Side-chain substitutions in a minibinder against a putative glucan synthesis protein

The starting design is a helical minibinder of 74 residues that sets its second and third helices against strands and loops of the target, a putative glucan synthesis protein from Acetivibrio clariflavus.

Target: MEDRLSKISQLEKKYEFVLPLDYKEFISNHNGEDLERDTFYFRNSWGEEEDSVVHYFFLIDSENDYDDFESEYEFWVVDERLPKDVIPIARDPFGNLICISVSEDSYGKVLFWDHEKDDDECFSIIADSFTEFYNMLE

Starting design: MTREEYRRALREIYLRLRDEMEEVVDGGADPRAYRSFQFQGIGARFREDYPDRPSRSRKELMEIASEVMEEEAR

Modelled complex:
Amino acid sequence: MEDRLSKISQLEKKYEFVLPLDYKEFISNHNGEDLERDTFYFRNSWGEEEDSVVHYFFLIDSENDYDDFESEYEFWVVDERLPKDVIPIARDPFGNLICISVSEDSYGKVLFWDHEKDDDECFSIIADSFTEFYNMLE
Amino acid sequence: MTREEYRRALREIYLRLRDEMEEVVDGGADPRAYRSFQFQGIGARFREDYPDRPSRSRKELMEIASEVMEEEAR
């Protein structure tokens, strides 16, 4: 736990963001366990109800590139595929991402990024915090 | 469309895609990425084949397609 929190702090310093405490507490204790409840529902950016499923959360300092938090951050954010203040934290099995905003205006909100949508439609708000997001899983 | 009709549609789509998708992932890709690629392909072809049908949920598609894939692997 403390080693992962230290690694998270190093990432925050390196990339100049601050992750919400509730997410950091969760991910520092998560070892890639299958979720018993993995389904979430939200209203998308054009007002329709949608669902998706958490496939897996990106792990801190993983042995594999495909589920490593930093590797995914580099691919999506450093390489400018996503805005710099949108931090990928998980993926669904359809090519989409679950993210946390670290923007001042929306800090801590959990977002859905739809890889098939552009511009104003690609992001939807799932929850106002990671705790709310995790507790809504069914 | 009933769940059984939907399942039958997804099976026919999966069987058409299976060889094509195996070629794409044959290079030893992460098995979770292969399954995700199949779900995306099935979903896209369902929208193409049944453009006038309402979309069903991602959870339902995943559940039914997974059952079909397991049955066809036996």

The binder's Phe39, Gln40, Arg58 and Leu61 gather around Phe94, on a target loop. Elsewhere, the binder's Asp30 and Arg32 meet the target's Tyr66, and the binder's Arg47 forms a salt bridge with the target's Glu116. All structures here are computed, so every effect on binding is a prediction rather than a measurement. Each design is made from, and compared with, the best one so far, called the working design.

1. The binder's Asp30, in a loop, rests against target Tyr66, while its Lys59, on helix 3, hydrogen-bonds to target Thr39 and Asp51. Hypothetically, would D30Q/K59Y make binding worse or better? Prediction: Worse. The variant cannot be placed reliably on the target, so its contacts offer no explanation, and neither substitution can be singled out.

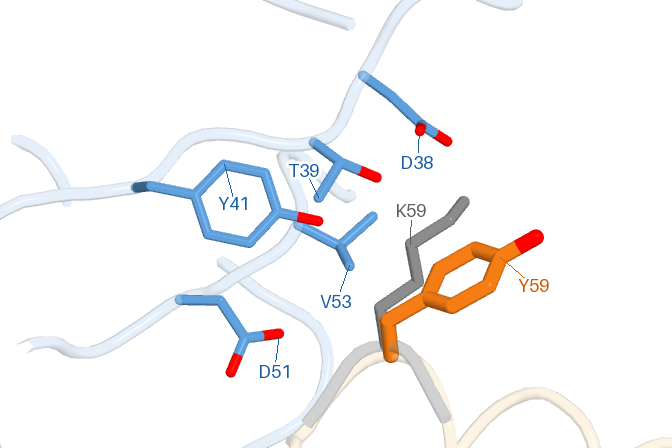
K59Y near target Thr39, Tyr41 and Asp51, with the old side chain gray, the new one orange and target residues blue. In every panel, a dashed line is a polar contact in that particular model; the text goes by what most predictions agree on, which may be fewer bonds.

2. The binder's Arg58, on helix 3, forms salt bridges with target Glu50 and Asp114, hydrogen-bonds to Asp51 and lies against Ser52, Phe94 and Phe112. Does R58S leave affinity intact? Prediction: No, affinity drops sharply. No dependable bound arrangement emerges. Serine presumably lacks both the charge to pair with the acids and the length to span the site.

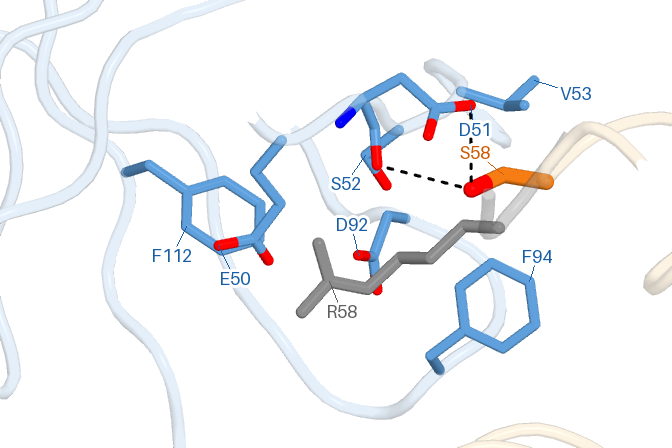
R58S among target Glu50, Asp51, Phe94 and Phe112.

3. Can you tell how binding shifts, if at all, when R58N puts an amide in place of that same salt-bridging arginine? Prediction: It shifts far downward. Again the binder's placement is uncertain. Asparagine can hydrogen-bond but is short and neutral, which suggests that polarity alone is not enough here.

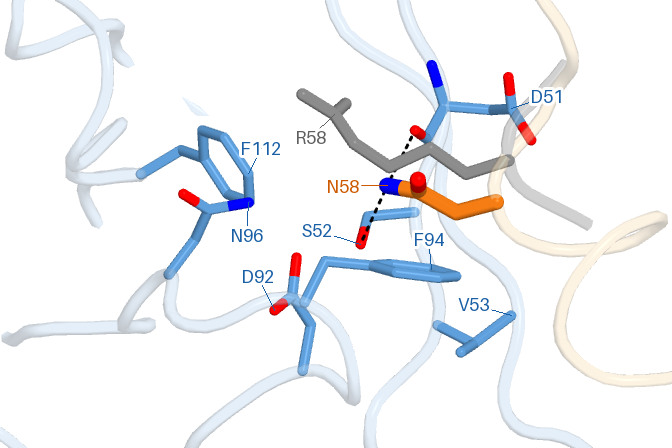
R58N beside target Asp51, Ser52, Phe94 and Phe112.

4. The binder's Gln40, on helix 2, leans on target Phe94. Could Q40H give a tighter hold? Prediction: No, the hold stays similar. Histidine keeps that contact, reaches target Glu116 and hydrogen-bonds to target His115, but the binder's Ser36 loses its hydrogen bond to the backbone of target Pro93. Gain and loss may cancel, and Gln40 stays.

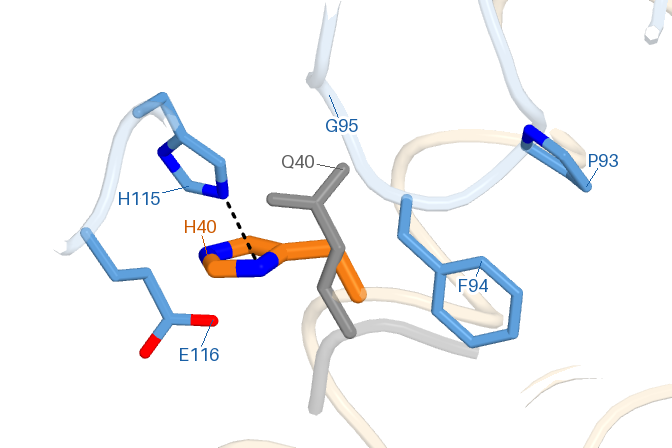
Q40H with target Phe94, His115 and Glu116.

5. The binder's Met62, on helix 3, touches target Val53. Is M62Y worth making? Prediction: Probably, yes, as a gain in binding is expected. Tyrosine keeps Val53 and extends to target Pro93 and Phe94, although the binder's Arg32 and Ser36 ease away from target His55 and Pro93, respectively. The broad ring probably covers this nonpolar patch more fully. M62Y enters the working design.

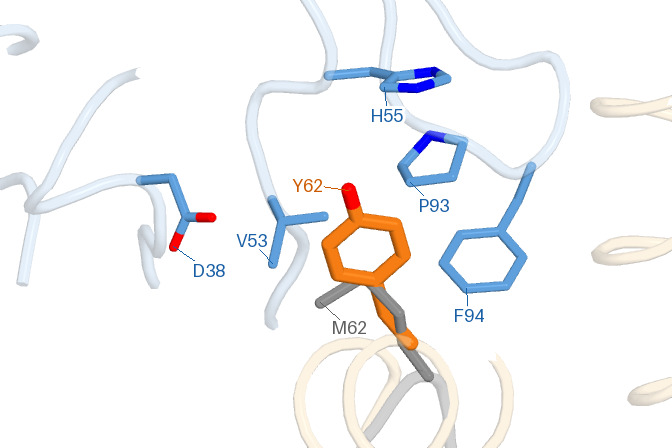
M62Y beside target Val53, Pro93 and Phe94.

6. The binder's Phe39, on helix 2, sits against target Pro93 and Phe94, and its Leu61, on helix 3, also meets Phe94. Would F39W/L61R make binding worse or better? Prediction: Worse. Arg61 still touches Phe94, but Trp39 retains only Pro93. The cost could come from the lost ring contact, from a charge replacing a nonpolar side chain, or from both.

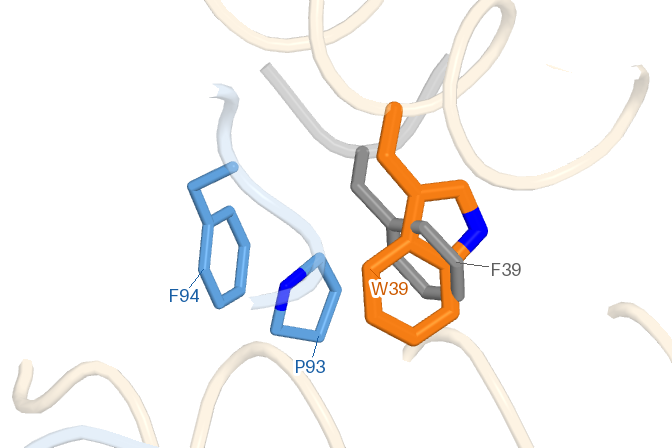
F39W next to target Pro93 and Phe94.

7. The binder's Arg32, on helix 2, now rests on target Tyr66, and its Arg58 still bridges target Glu50 and Asp114. Does R32K/R58S leave affinity intact? Prediction: No, affinity drops. Lys32 touches target Tyr56 and Tyr66 and pairs with Asp67. Ser58 keeps target Asp51 and Phe94 but gives up the salt bridges, along with Ser52 and Phe112. The new charge pair apparently cannot repay that loss.

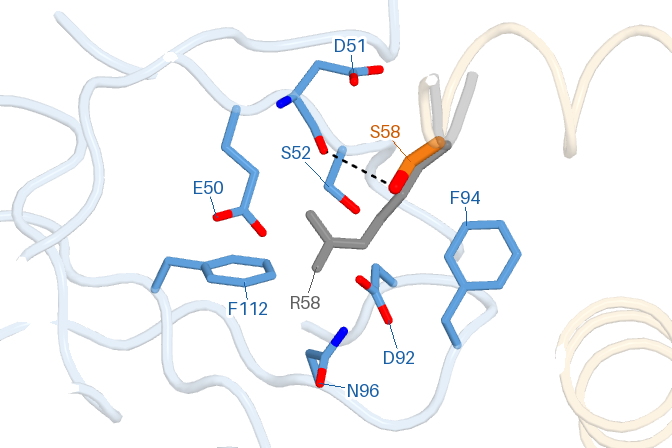
R58S with target Glu50, Asp51, Ser52 and Phe94.

8. How does binding shift, if at all, when R58K offers those two target acids a lysine in place of arginine? Prediction: It doesn't shift appreciably. Lys58 keeps the salt bridge to target Glu50 and the hydrogen bonds to Asp51, while losing Asp114 and Phe112. A long, positive side chain seems sufficient in this setting, though the working design retains arginine.

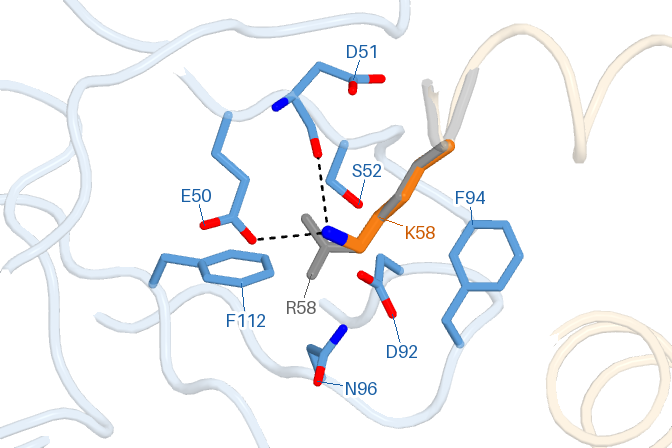
R58K among target Glu50, Asp51, Phe94 and Phe112.

9. The binder's Phe39 covers target Pro93 and Phe94, and its Arg58 pairs with target Glu50 and Asp114. Could F39L/R58E tighten the hold? Prediction: No, a far looser hold. The model finds no convincing way to seat the binder. Glutamate would plausibly be repelled by the target's acids, and removing the ring at position 39 may add to the damage.

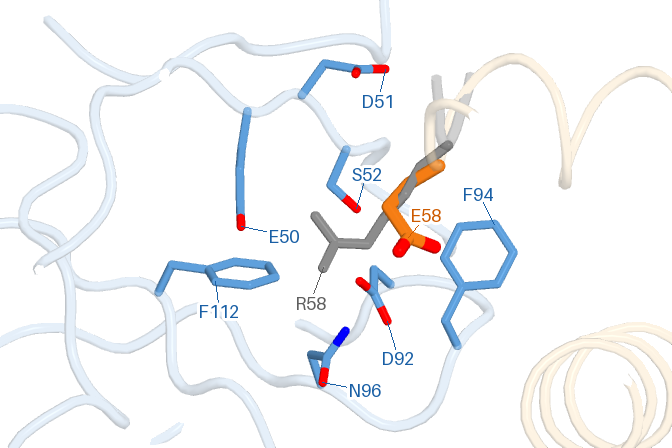
R58E near target Glu50, Asp51 and Asp92.

10. Consider R32M/R58Y, which replaces the binder arginine on target Tyr66 and the one between the target's acids and Phe94. Is it worth it? Prediction: Probably not; binding is expected to fall steeply. There is no trustworthy complex to inspect. Two positive charges disappear opposite an acidic surface, and the earlier designs make position 58 the likelier culprit, without clearing position 32.

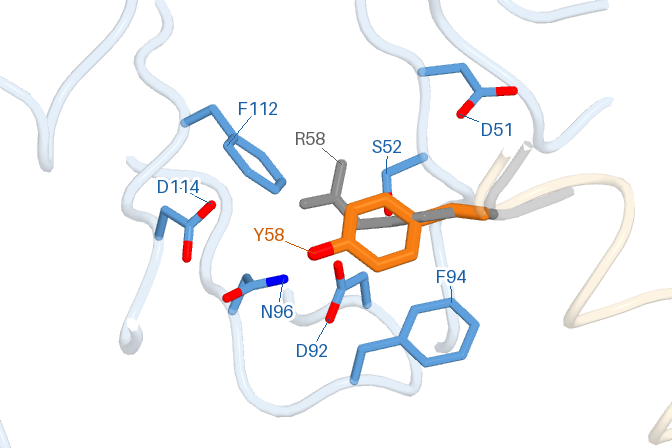
R58Y beside target Phe94, Phe112 and Asp114.

11. On helix 2, the binder's Ser36 only grazes target Pro93, Phe94 and Gly95, while its Gln40 contacts Phe94. Would S36A/Q40S make this binder worse or better? Prediction: Neither better nor worse. Ala36 stays at the fringe of the loop, and Ser40 still meets Phe94. Neither original side chain appears essential, and the working design is unchanged.

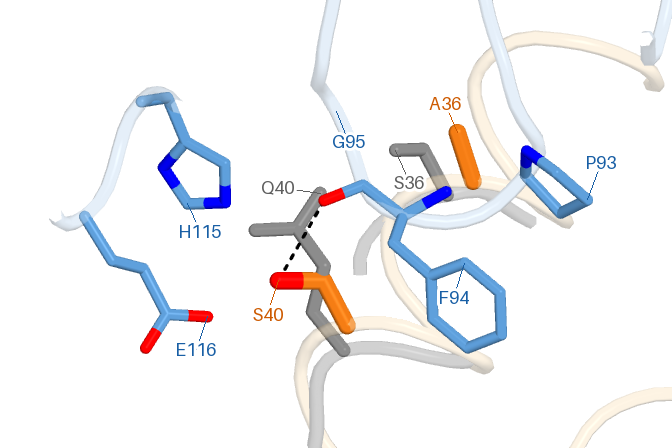
S36A and Q40S along target Pro93, Phe94 and Gly95.

12. The binder's Leu61 and Tyr62 both press against target Phe94, and Tyr62 also covers target Val53 and Pro93. Does affinity survive L61V/Y62K? Prediction: No, it drops a long way. The binder cannot be positioned with confidence. Valine shortens one nonpolar contact and lysine puts a charge in place of another, so together they probably strip much of the cover from this patch.

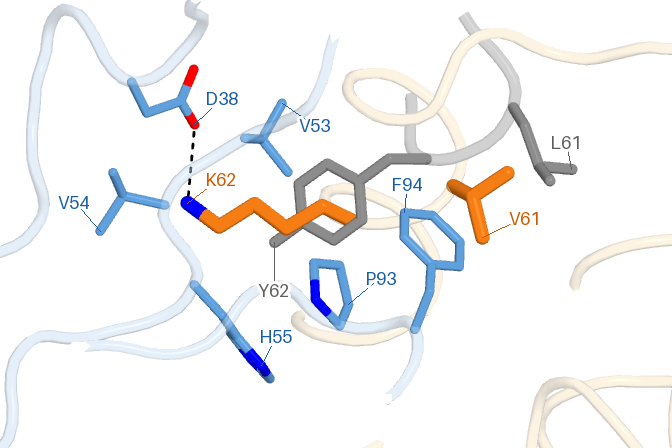
L61V and Y62K near target Val53, Pro93 and Phe94.

13. Can you say how binding shifts with F39N, which exchanges the binder ring lying on target Pro93 and Phe94 for a small amide? Prediction: It shifts strongly downward. The variant's contacts cannot be read reliably. Because this substitution comes alone, however, it does point to position 39, where a large nonpolar face is probably needed against the target loop.

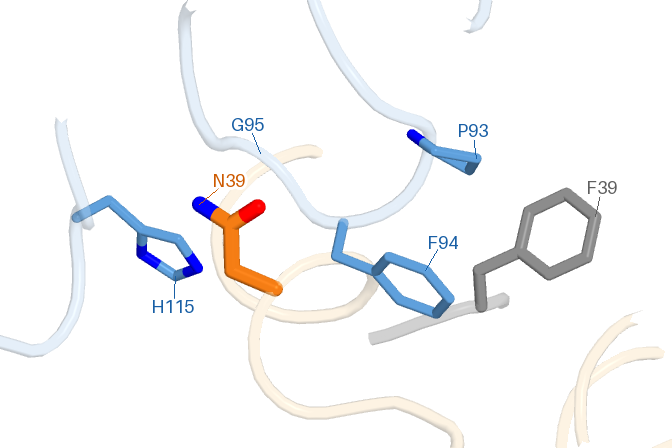
F39N, laid onto the earlier design's pose, beside target Pro93 and Phe94.

14. The binder's Ser36 still only brushes the target's Pro93 loop, and its Lys59 hydrogen-bonds to target Thr39 and, through its backbone, Asp51. Could S36E/K59R give a tighter hold? Prediction: Yes, a tighter hold. Glu36 hydrogen-bonds to target His55 and Tyr66 and lies against Arg91 and Pro93. Arg59 stays on target Thr39 but moves its side-chain hydrogen bond to Tyr41. The binder's Arg32 also gains contact with target His55 and Asp67, and its Ser57 bonds to target Asp51. Glutamate plausibly reaches polar partners that serine could not, though either substitution may be responsible for the gain. Both are carried forward.

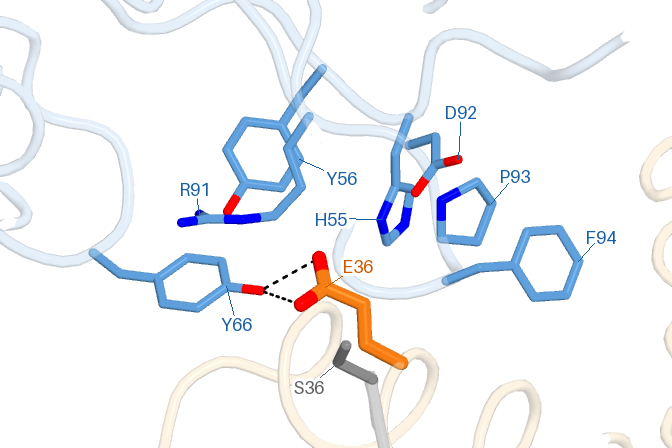
S36E among target His55, Tyr66, Arg91 and Pro93.

15. The binder's Phe39 lies on target Pro93 and Phe94, and its Ser57, in the loop before helix 3, now hydrogen-bonds to target Asp51. Is F39Y/S57G worth a try? Prediction: Probably, yes; binding is expected to improve. Tyr39 preserves the ring contacts, while Gly57 loses the hydrogen bond and hardly meets Asp51. Elsewhere, the binder's Glu36 gains a salt bridge to target Arg91 and settles against Tyr66, and the binder's Arg59 reaches target Val53. A more flexible loop might let the helices seat better, but the two substitutions cannot be separated. Both join the working design.

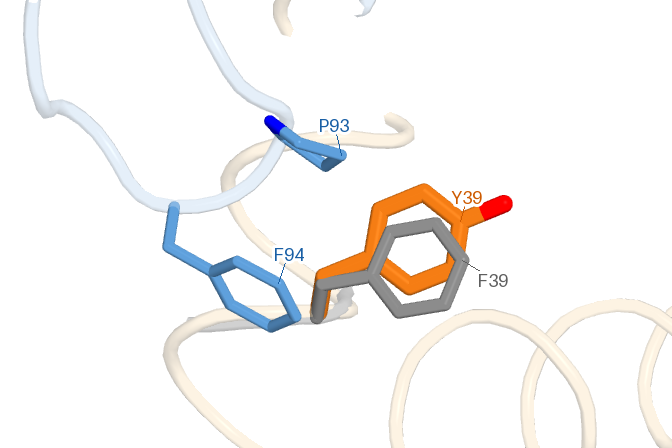
F39Y against target Pro93 and Phe94.

16. The binder's Asp30 now hydrogen-bonds to target Asn64 as well as touching Tyr66, and its Gln40 remains on target Phe94. Would D30P/Q40M make binding worse or better? Prediction: Worse. Met40 touches target Phe94 and Gly95, but Pro30 makes no lasting contact. The binder's Glu36 trades target Tyr66 for Tyr56, and its Arg32 no longer nestles against target Asp67. Loosening around the Tyr66 loop may outweigh a new salt bridge from the binder's Arg58 to target Asp92.

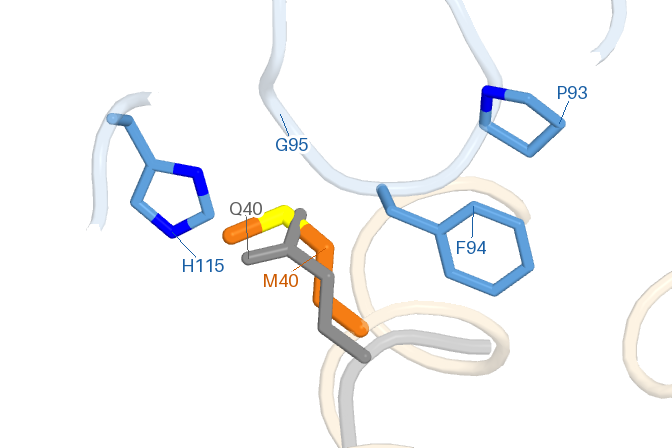
Q40M beside target Phe94, Gly95 and His115.

17. The binder's Tyr6, on helix 1, has no regular partner on the target, whereas its Leu61 abuts target Phe94. Does Y6F/L61T leave affinity intact? Prediction: No, affinity falls heavily. Phe6 stays out of the interface and Thr61 still touches Phe94, while the binder's Glu36 again swaps target Tyr66 for Tyr56 and its Arg32 loses close contact with target Asp67. These changes do not readily explain so large a fall. Threonine is smaller, more polar and less favorable in a helix than leucine, and position 6 might affect the fold.

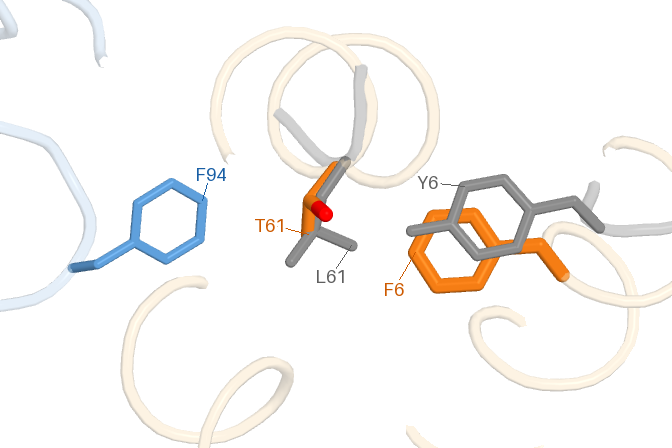
The Y6F/L61T substitutions, with target Phe94 drawn.

18. In the current working design, Arg58 still bridges target Glu50 and Asp114, bonds to Asp51 and touches Phe112. How does binding shift, if at all, with R58K now? Prediction: It shifts downward. As in design 8, lysine loses target Asp114 and Phe112, but this time the hydrogen bond to the backbone of Asp51 goes too. The binder's Arg32 also draws back from target Asp67, its Ala33 leaves target Tyr66, and its Glu36 stops hydrogen-bonding to that tyrosine. The revised interface seems to depend more on arginine's reach, so a substitution tolerated in one setting can be costly in another.

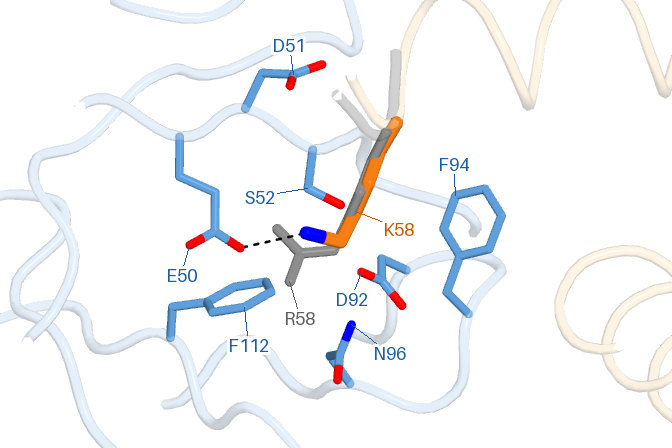
R58K with target Glu50, Asp51, Ser52 and Phe112.

The best design overall is design 15, which carries S36E/F39Y/S57G/K59R/M62Y. Its interface is modelled with confidence, and it is predicted to bind far better than the starting design.

Final design: MTREEYRRALREIYLRLRDEMEEVVDGGADPRAYREFQYQGIGARFREDYPDRPSRGRRELYEIASEVMEEEAR

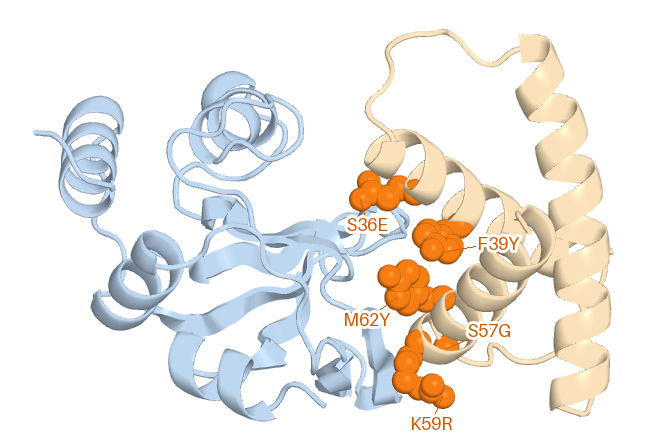
The whole final complex, with the target pale blue, the binder pale orange and the side chains that differ from the start as orange spheres.

What, then, does this target want from a binder? The predictions favor a long, positive side chain at binder position 58, preferably arginine, to join target Glu50 and Asp114. They also favor a nonpolar cover over target Val53, Pro93 and Phe94, supplied by aromatic rings at binder positions 39 and 62 and leucine at 61. Tyrosine at 62 is the only gain traced to a single substitution.

Around target His55, Tyr66 and Arg91, the favored arrangement is polar, with binder Glu36 supported by Asp30 and Arg32. Glu36 arrives together with Arg59, and Tyr39 with Gly57, so each pair shares its credit. Binder position 40 is more forgiving and accepts histidine or serine.

The predictions argue against a neutral or acidic residue at binder position 58 and a small polar one at 39. Less certainly, since the evidence comes from paired substitutions, they also argue against replacing Asp30, shrinking Leu61 or putting a charge at 61 or 62.